Reshaping a minibinder against a sulfur carrier protein

This site on the molybdopterin synthase sulfur carrier subunit from Alphaproteobacteria poses a mixed chemical problem. Its strands and loops expose phenylalanine, leucine and methionine side chains among acidic residues and arginines. A binder has to cover the greasy surface while accommodating charges of both signs. The candidate is a helical minibinder of 66 residues. All structures and binding effects here are computed estimates that still need testing by experiment.

Target sequence: MIIRYFAWIRERLNRDEQQLELPDSVKTVQDVLHHLRTIDEDFAFVLPPETVFRAALDDELVELDTPLGSAKELSIFPPMTGG

Starting binder: HLSAKEQSEILFDEVYDGIKAVKGRPGVRIAERLYVSAFYAYDAGDYERSLSLLKQALARVKRLAQ

The two are predicted to dock like this:
Amino acid sequence: MIIRYFAWIRERLNRDEQQLELPDSVKTVQDVLHHLRTIDEDFAFVLPPETVFRAALDDELVELDTPLGSAKELSIFPPMTGG
Amino acid sequence: HLSAKEQSEILFDEVYDGIKAVKGRPGVRIAERLYVSAFYAYDAGDYERSLSLLKQALARVKRLAQ
Repeated sequence: MIIRYFAWIRERLNRDEQQLELPDSVKTVQDVLHHLRTIDEDFAFVLPPETVFRAALDDELVELDTPLGSAKELSIFPPMTGG
Repeated sequence: HLSAKEQSEILFDEVYDGIKAVKGRPGVRIAERLYVSAFYAYDAGDYERSLSLLKQALARVKRLAQ
């Protein structure tokens, strides 16, 4: 799965995207975020659990509890007025 | 007068809230795609495109809410 980062998230992580191999136990968008926090120290620092952001699966806005299904890309971006 | 960038920034949250209010209704998926496309345009600095896409998404959400 490809994870894409936007706006201040991209700038703080200093990365546009990453290819990520996901364990079979990862089923939802929230599971992907938890997995990233356990394996990636920079991700965990920039995006701790209290961070408010929005997600898209294959360019479609989704909730964090949405199953991944057959989606190929996850986009992570902040709300415009979340500051 | 607000710039296209400033108008886009206001509309993102209005469209987001509107999508949540009509989640599950037929046709909301188009607004969900328009929202994300508008964000990509905004992130790339194409504020006129971002604003145009957000206005389209808002119009769809308002129709679904009726």

Each trial alters the parent, meaning the best design so far, and is compared with it. All changes are in the binder.

Trial 1 is Phe12→Tyr; relative to the parent, predicted binding is about unchanged. Phenylalanine rests against target Met80. Tyrosine keeps that contact, reaches target Phe77 and Pro79, and hydrogen bonds to the backbone of Pro78. The added contacts bring no clear benefit, and Phe12 stays.

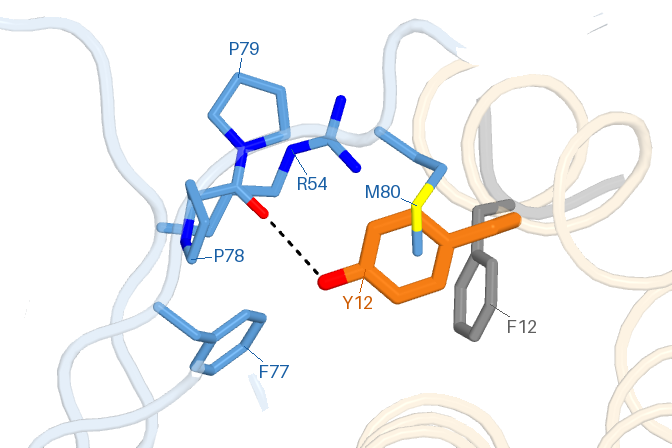
Phe12→Tyr near target Phe77, Pro78, Pro79 and Met80, with the old side chain gray, the new one orange and target residues blue. Here and below, any dashes link polar atoms that lie close in one sampled model; the text follows the consensus of the predictions, so the two can differ.

In trial 2, Lys62→Glu seems inconsequential for modelled binding. The position lies on the third helix, where neither side chain keeps contact with the target, which probably explains why reversing its charge matters so little. Lys62 stays.

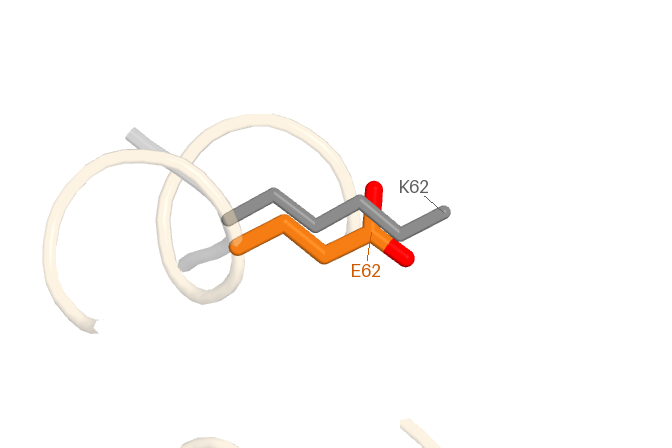
Lys62→Glu, with no target residue near enough to be drawn.

Trial 3 combines Glu9→Ala, Lys23→Met and Asp43→Glu, which are predicted to make the binder far worse at holding the target. No reliable bound arrangement emerges. In the parent, Glu9 and Lys23 only graze the target, while Asp43 on the second helix touches target Phe6, hydrogen bonds to the Ala7 backbone and forms a salt bridge with Arg10. A longer acid may fit that spot poorly, but the three changes cannot be separated. None is kept.

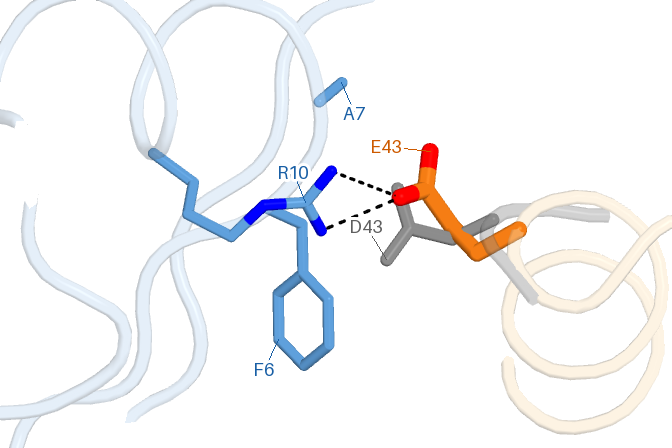
Asp43→Glu beside target Phe6, Ala7 and Arg10.

Trial 4 brings Tyr35→Thr; the binder is now expected to bind much less readily. From the second helix, tyrosine lies against target Leu61 and Phe77 and hydrogen bonds to Arg54. Threonine, apparently too short to span the gap, makes no lasting contact. Binder Asp13 also loses its salt bridge to target Arg54. Tyr35 stays.

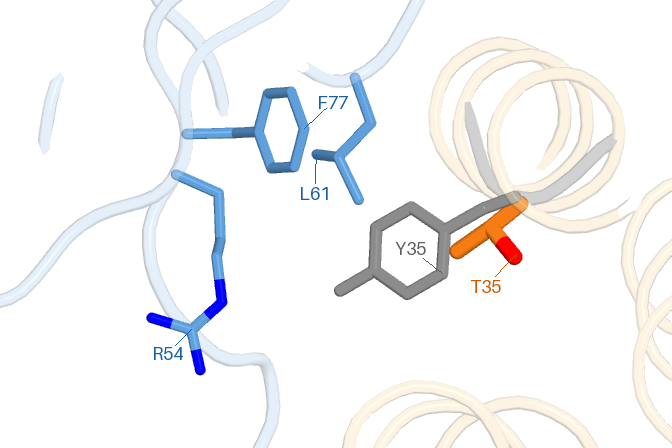
Tyr35→Thr with target Arg54, Leu61 and Phe77.

For trial 5, the model says Phe39→Tyr strengthens the interface. This second-helix ring keeps its contacts with target Phe77 and Met80, gives up Phe6 and gains a hydrogen bond to the Pro78 backbone, while binder Asp13 lets go of target Thr81. The hydroxyl plausibly anchors a ring that is already well seated. Tyr12 reached the same backbone without benefit, so the position supplying the bond seems to matter. Tyr39 is carried forward.

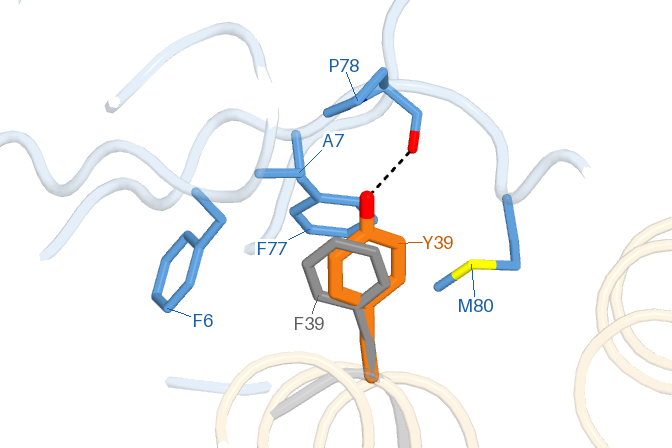
Phe39→Tyr among target Phe6, Phe77, Pro78 and Met80.

Trial 6 is Val36→Phe; against the new parent, computed binding improves. Valine, in the middle of the second helix, touches target Ala56, Asp59, Glu60 and Leu61. Phenylalanine leaves Glu60 but extends to Phe6, Ser75 and Phe77, probably covering the hydrophobic strand surface more fully. Elsewhere, binder Tyr35 loses its hydrogen bond to target Arg54, and binder Asp13 gains bonds to the backbone of target Met80 and Thr81. Phe36 joins Tyr39 in the parent.

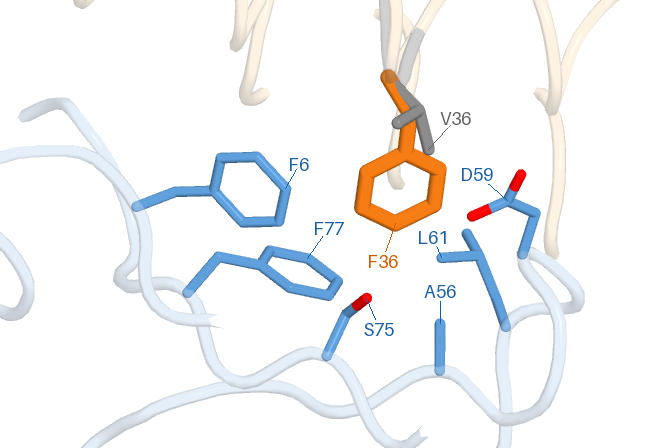
Val36→Phe with target Phe6, Ala56, Ser75 and Phe77, the old binder overlaid on the new pose.

In trial 7, Ile30→Val, Tyr39→Phe and Tyr40→Lys together seem unfavorable to predicted binding. Position 30 stays clear of the target. Lys40 touches target Phe6, as tyrosine did, and adds a salt bridge to Asp59, while Phe39 cannot hydrogen bond to target Pro78. Losing that bond fits the lesson of trial 5, though the other changes may contribute. The parent stands.

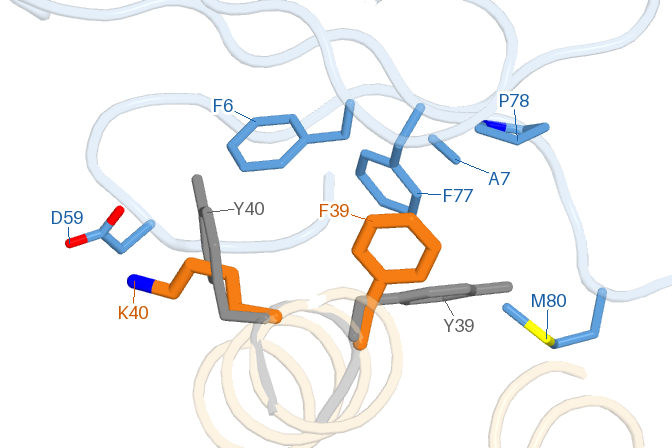
Tyr39→Phe and Tyr40→Lys near target Phe6, Asp59 and Pro78, the old binder overlaid on the new pose.

According to the prediction for trial 8, Arg29→Lys makes the binder worse at holding the target. Arginine, early in the second helix, forms a salt bridge with target Glu60 and a hydrogen bond to the Asp58 backbone. Lysine still touches Glu60 but makes neither bond. The charge is the same, so arginine's reach and broad hydrogen-bonding head are the likely difference. Arg29 stays.

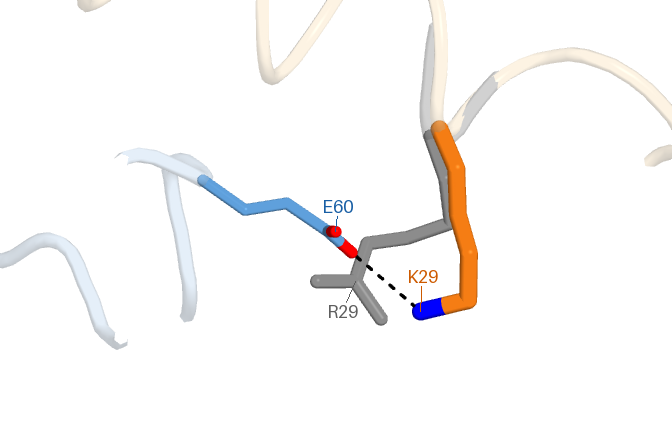
Arg29→Lys beside target Glu60, the old binder overlaid on the new pose.

Trial 9 brings Phe12→Met, Val15→Ile and Lys20→Glu, all on the first helix; the modelled binder now binds far less readily. Met12 keeps the contact with target Met80, and position 15 remains off the interface. At position 20, a salt bridge to target Glu63 becomes a close pair of negative charges. Repulsion or altered packing within the binder could contribute, but no change is isolated. All are dropped.

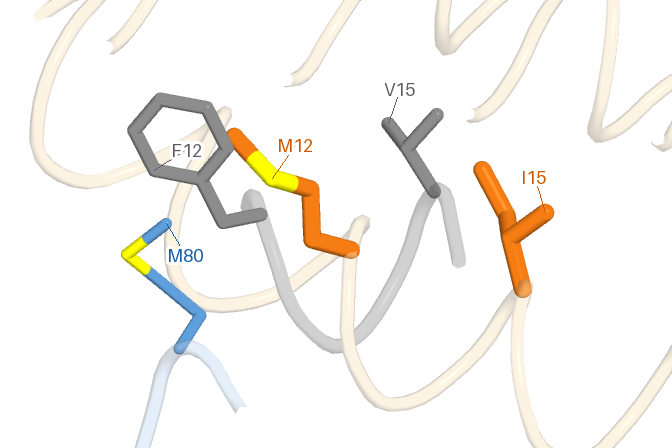
Phe12→Met and Val15→Ile with target Met80.

For trial 10, the model says Tyr16→Gln, Phe36→Ile and Asp43→Val greatly weaken the interface. The binder can no longer be placed with confidence. The parent's Tyr16, on the first helix, covers target Arg54, Leu61 and Phe77. Removing that ring, the ring at 36 and the polar group at 43 presumably takes away too much, though each one's share is unknown. The parent stands.

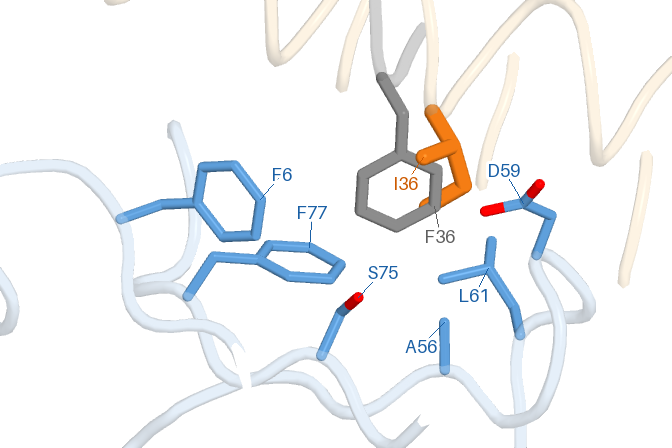
Phe36→Ile among target Phe6, Ala56, Leu61 and Phe77.

Trial 11 is Asp43→Gln; relative to the parent, predicted binding deteriorates. Glutamine preserves the hydrogen bond to target Ala7 and the contact with Arg10, and also touches Phe6, so the contacts alone do not explain the decline. A short, negative side chain may simply suit the neighborhood of Arg10 better. Asp43 stays.

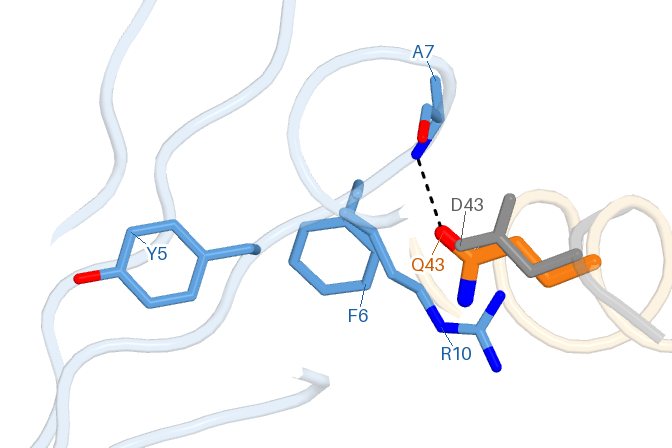
Asp43→Gln beside target Phe6, Ala7 and Arg10.

In trial 12, Ile19→Glu, Tyr40→Phe and Asp43→Glu appear highly unfavorable to computed binding. The bound geometry is too uncertain to read. The set puts a charge where Ile19 met target Leu61, removes a hydroxyl from the ring on target Phe6 and lengthens the acid at 43. Sharing Glu43 with trial 3 casts suspicion on it without proving it responsible. None is kept.

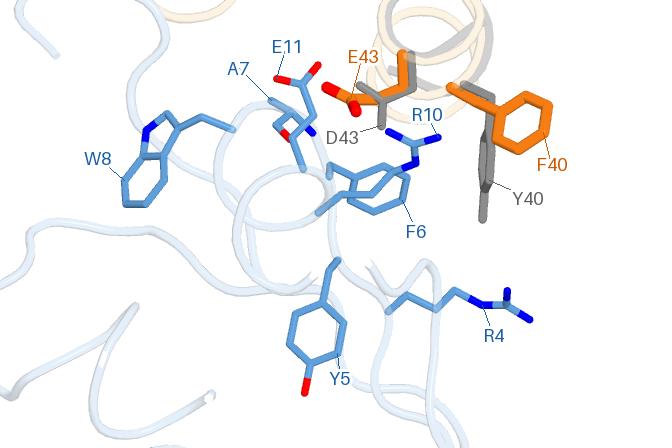
Asp43→Glu and Tyr40→Phe near target Phe6, Ala7 and Arg10, the variant overlaid on the parent's pose.

According to the prediction for trial 13, Tyr16→Ala, Ile30→Val and Tyr39→Phe leave the binder far worse at holding the target. No dependable complex results. The latter two changes also appeared in trial 7, with a milder loss, which points tentatively to the missing Tyr16 ring and its cover of target Arg54, Leu61 and Phe77. The parent stands.

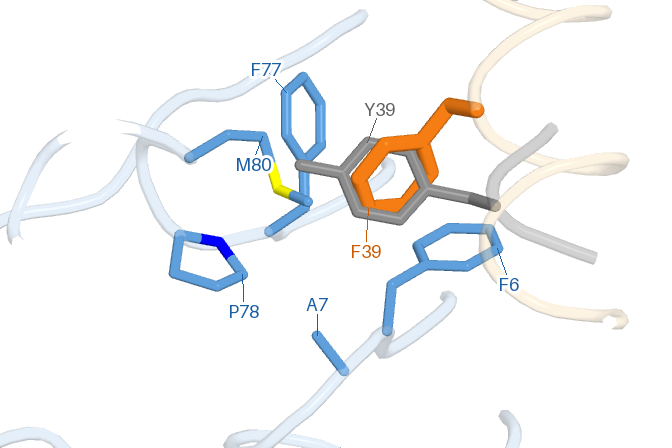
Tyr39→Phe with target Phe6, Phe77, Pro78 and Met80.

Trial 14 brings Asp13→Arg; the binder is now expected to bind less readily. This first-helix aspartate pairs with target Arg54 and hydrogen bonds to Met80 and Thr81. Arginine trades all of that for contact with target Gly83, and binder Tyr16 and Ile19 lose some packing. A long positive side chain probably sits poorly near Arg54. Asp13 stays.

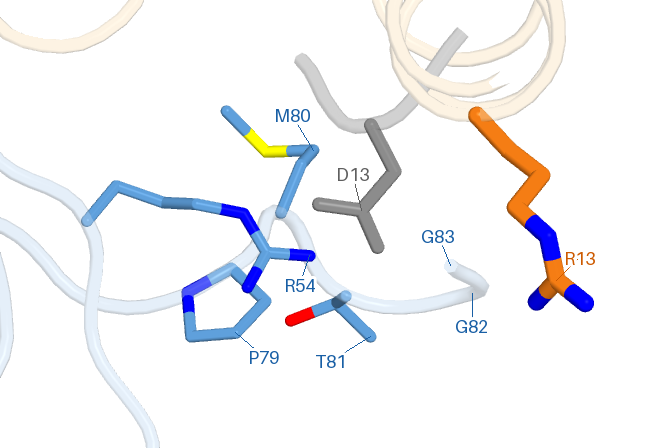
Asp13→Arg near target Arg54, Met80, Thr81 and Gly83.

For trial 15, the model says Tyr39→Leu weakens the interface. In this parent, tyrosine touches target Phe6, Phe77 and Met80 and bonds to the Pro78 backbone. Leucine retains only the phenylalanines, suggesting that the position rewards reach and a hydroxyl as well as hydrophobicity. Tyr39 stays.

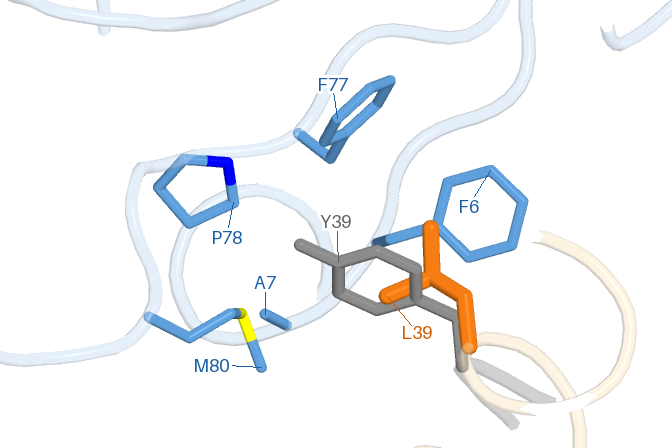
Tyr39→Leu among target Phe6, Phe77, Pro78 and Met80.

Trial 16 is Lys20→Glu, Glu32→Lys and Tyr42→Phe; relative to the parent, predicted binding improves. On the second helix, Lys32 replaces an acid beside target Glu60 and lies against Leu61, with a hydrogen bond between their backbones. Binder Arg33 regains a salt bridge to target Glu60, and Phe42 touches target Met80 as tyrosine did. On the other hand, Glu20 faces the like charge of target Glu63, and binder Asp13 loses its salt bridge to target Arg54. Better charge matching around Glu60 may outweigh these costs, but no variant isolates it. All three changes enter the parent.

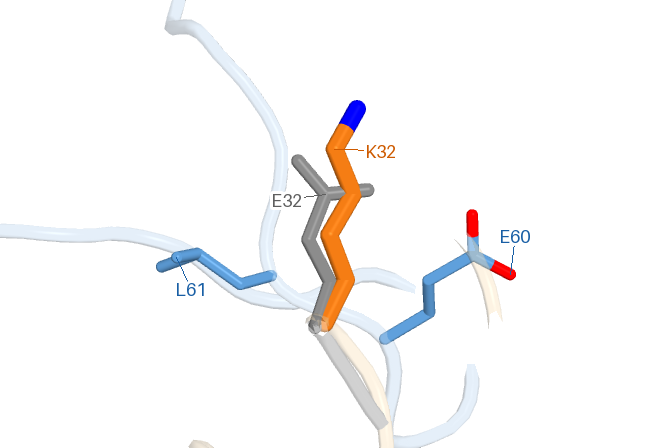
Glu32→Lys beside target Glu60 and Leu61, the old binder overlaid on the new pose.

In trial 17, Glu20→Asn seems to matter little for modelled binding. Asparagine removes the like-charge pairing and only brushes target Glu63, which suggests that this repulsion costs little in the present parent. Glu20 stays.

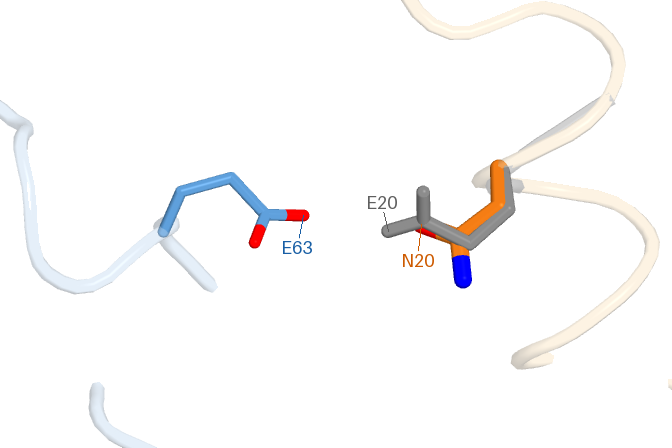
Glu20→Asn beside target Glu63.

According to the prediction for trial 18, Glu9→Gln makes the binder about as good at holding the target as before. Both side chains merely skim the target loop around Met80 from the first helix, so the charge probably has little to act on. Glu9 stays.

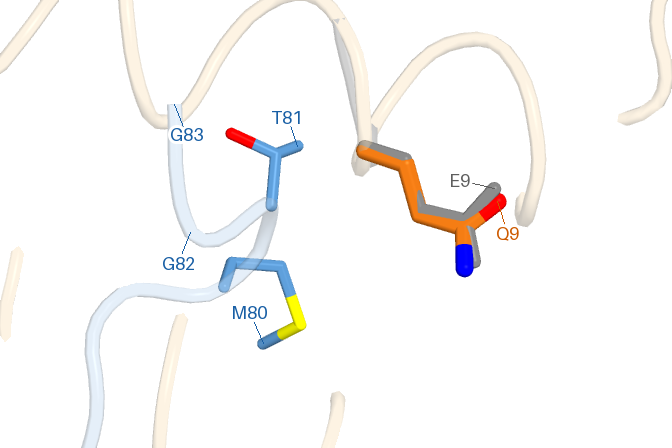
Glu9→Gln near target Met80, Thr81, Gly82 and Gly83.

The best design overall comes from trial 16 and carries Lys20→Glu, Glu32→Lys, Val36→Phe, Phe39→Tyr and Tyr42→Phe. It is predicted to bind far better than the starting binder, and its interface is modelled with confidence.

Final binder: HLSAKEQSEILFDEVYDGIEAVKGRPGVRIAKRLYFSAYYAFDAGDYERSLSLLKQALARVKRLAQ

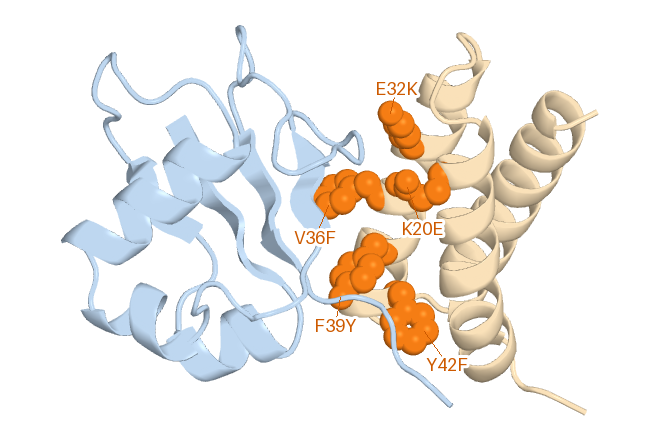
The final complex, with the target pale blue, the binder pale orange and side chains that differ from the start as orange spheres.

Against this target, the predictions favor a second helix that lays aromatic rings across target Phe6, Leu61, Phe77 and Met80. Single changes support Tyr35, Phe36 and Tyr39, the last with a hydroxyl that reaches the target Pro78 backbone. Binder Phe12, Tyr16, Tyr40 and Phe42 extend this cover, with less direct evidence of their worth. Around the rings, the predictions favor Arg29 at target Glu60, possibly helped by binder Lys32 and Arg33, and the short acid Asp43 beside target Ala7 and Arg10. They disfavor smaller, nonaromatic side chains at 35, 36 and 39, lysine at 29, glutamine at 43 and arginine at 13. Binder positions 9, 20 and 62 tolerate the single changes tried and appear to contribute little to predicted binding.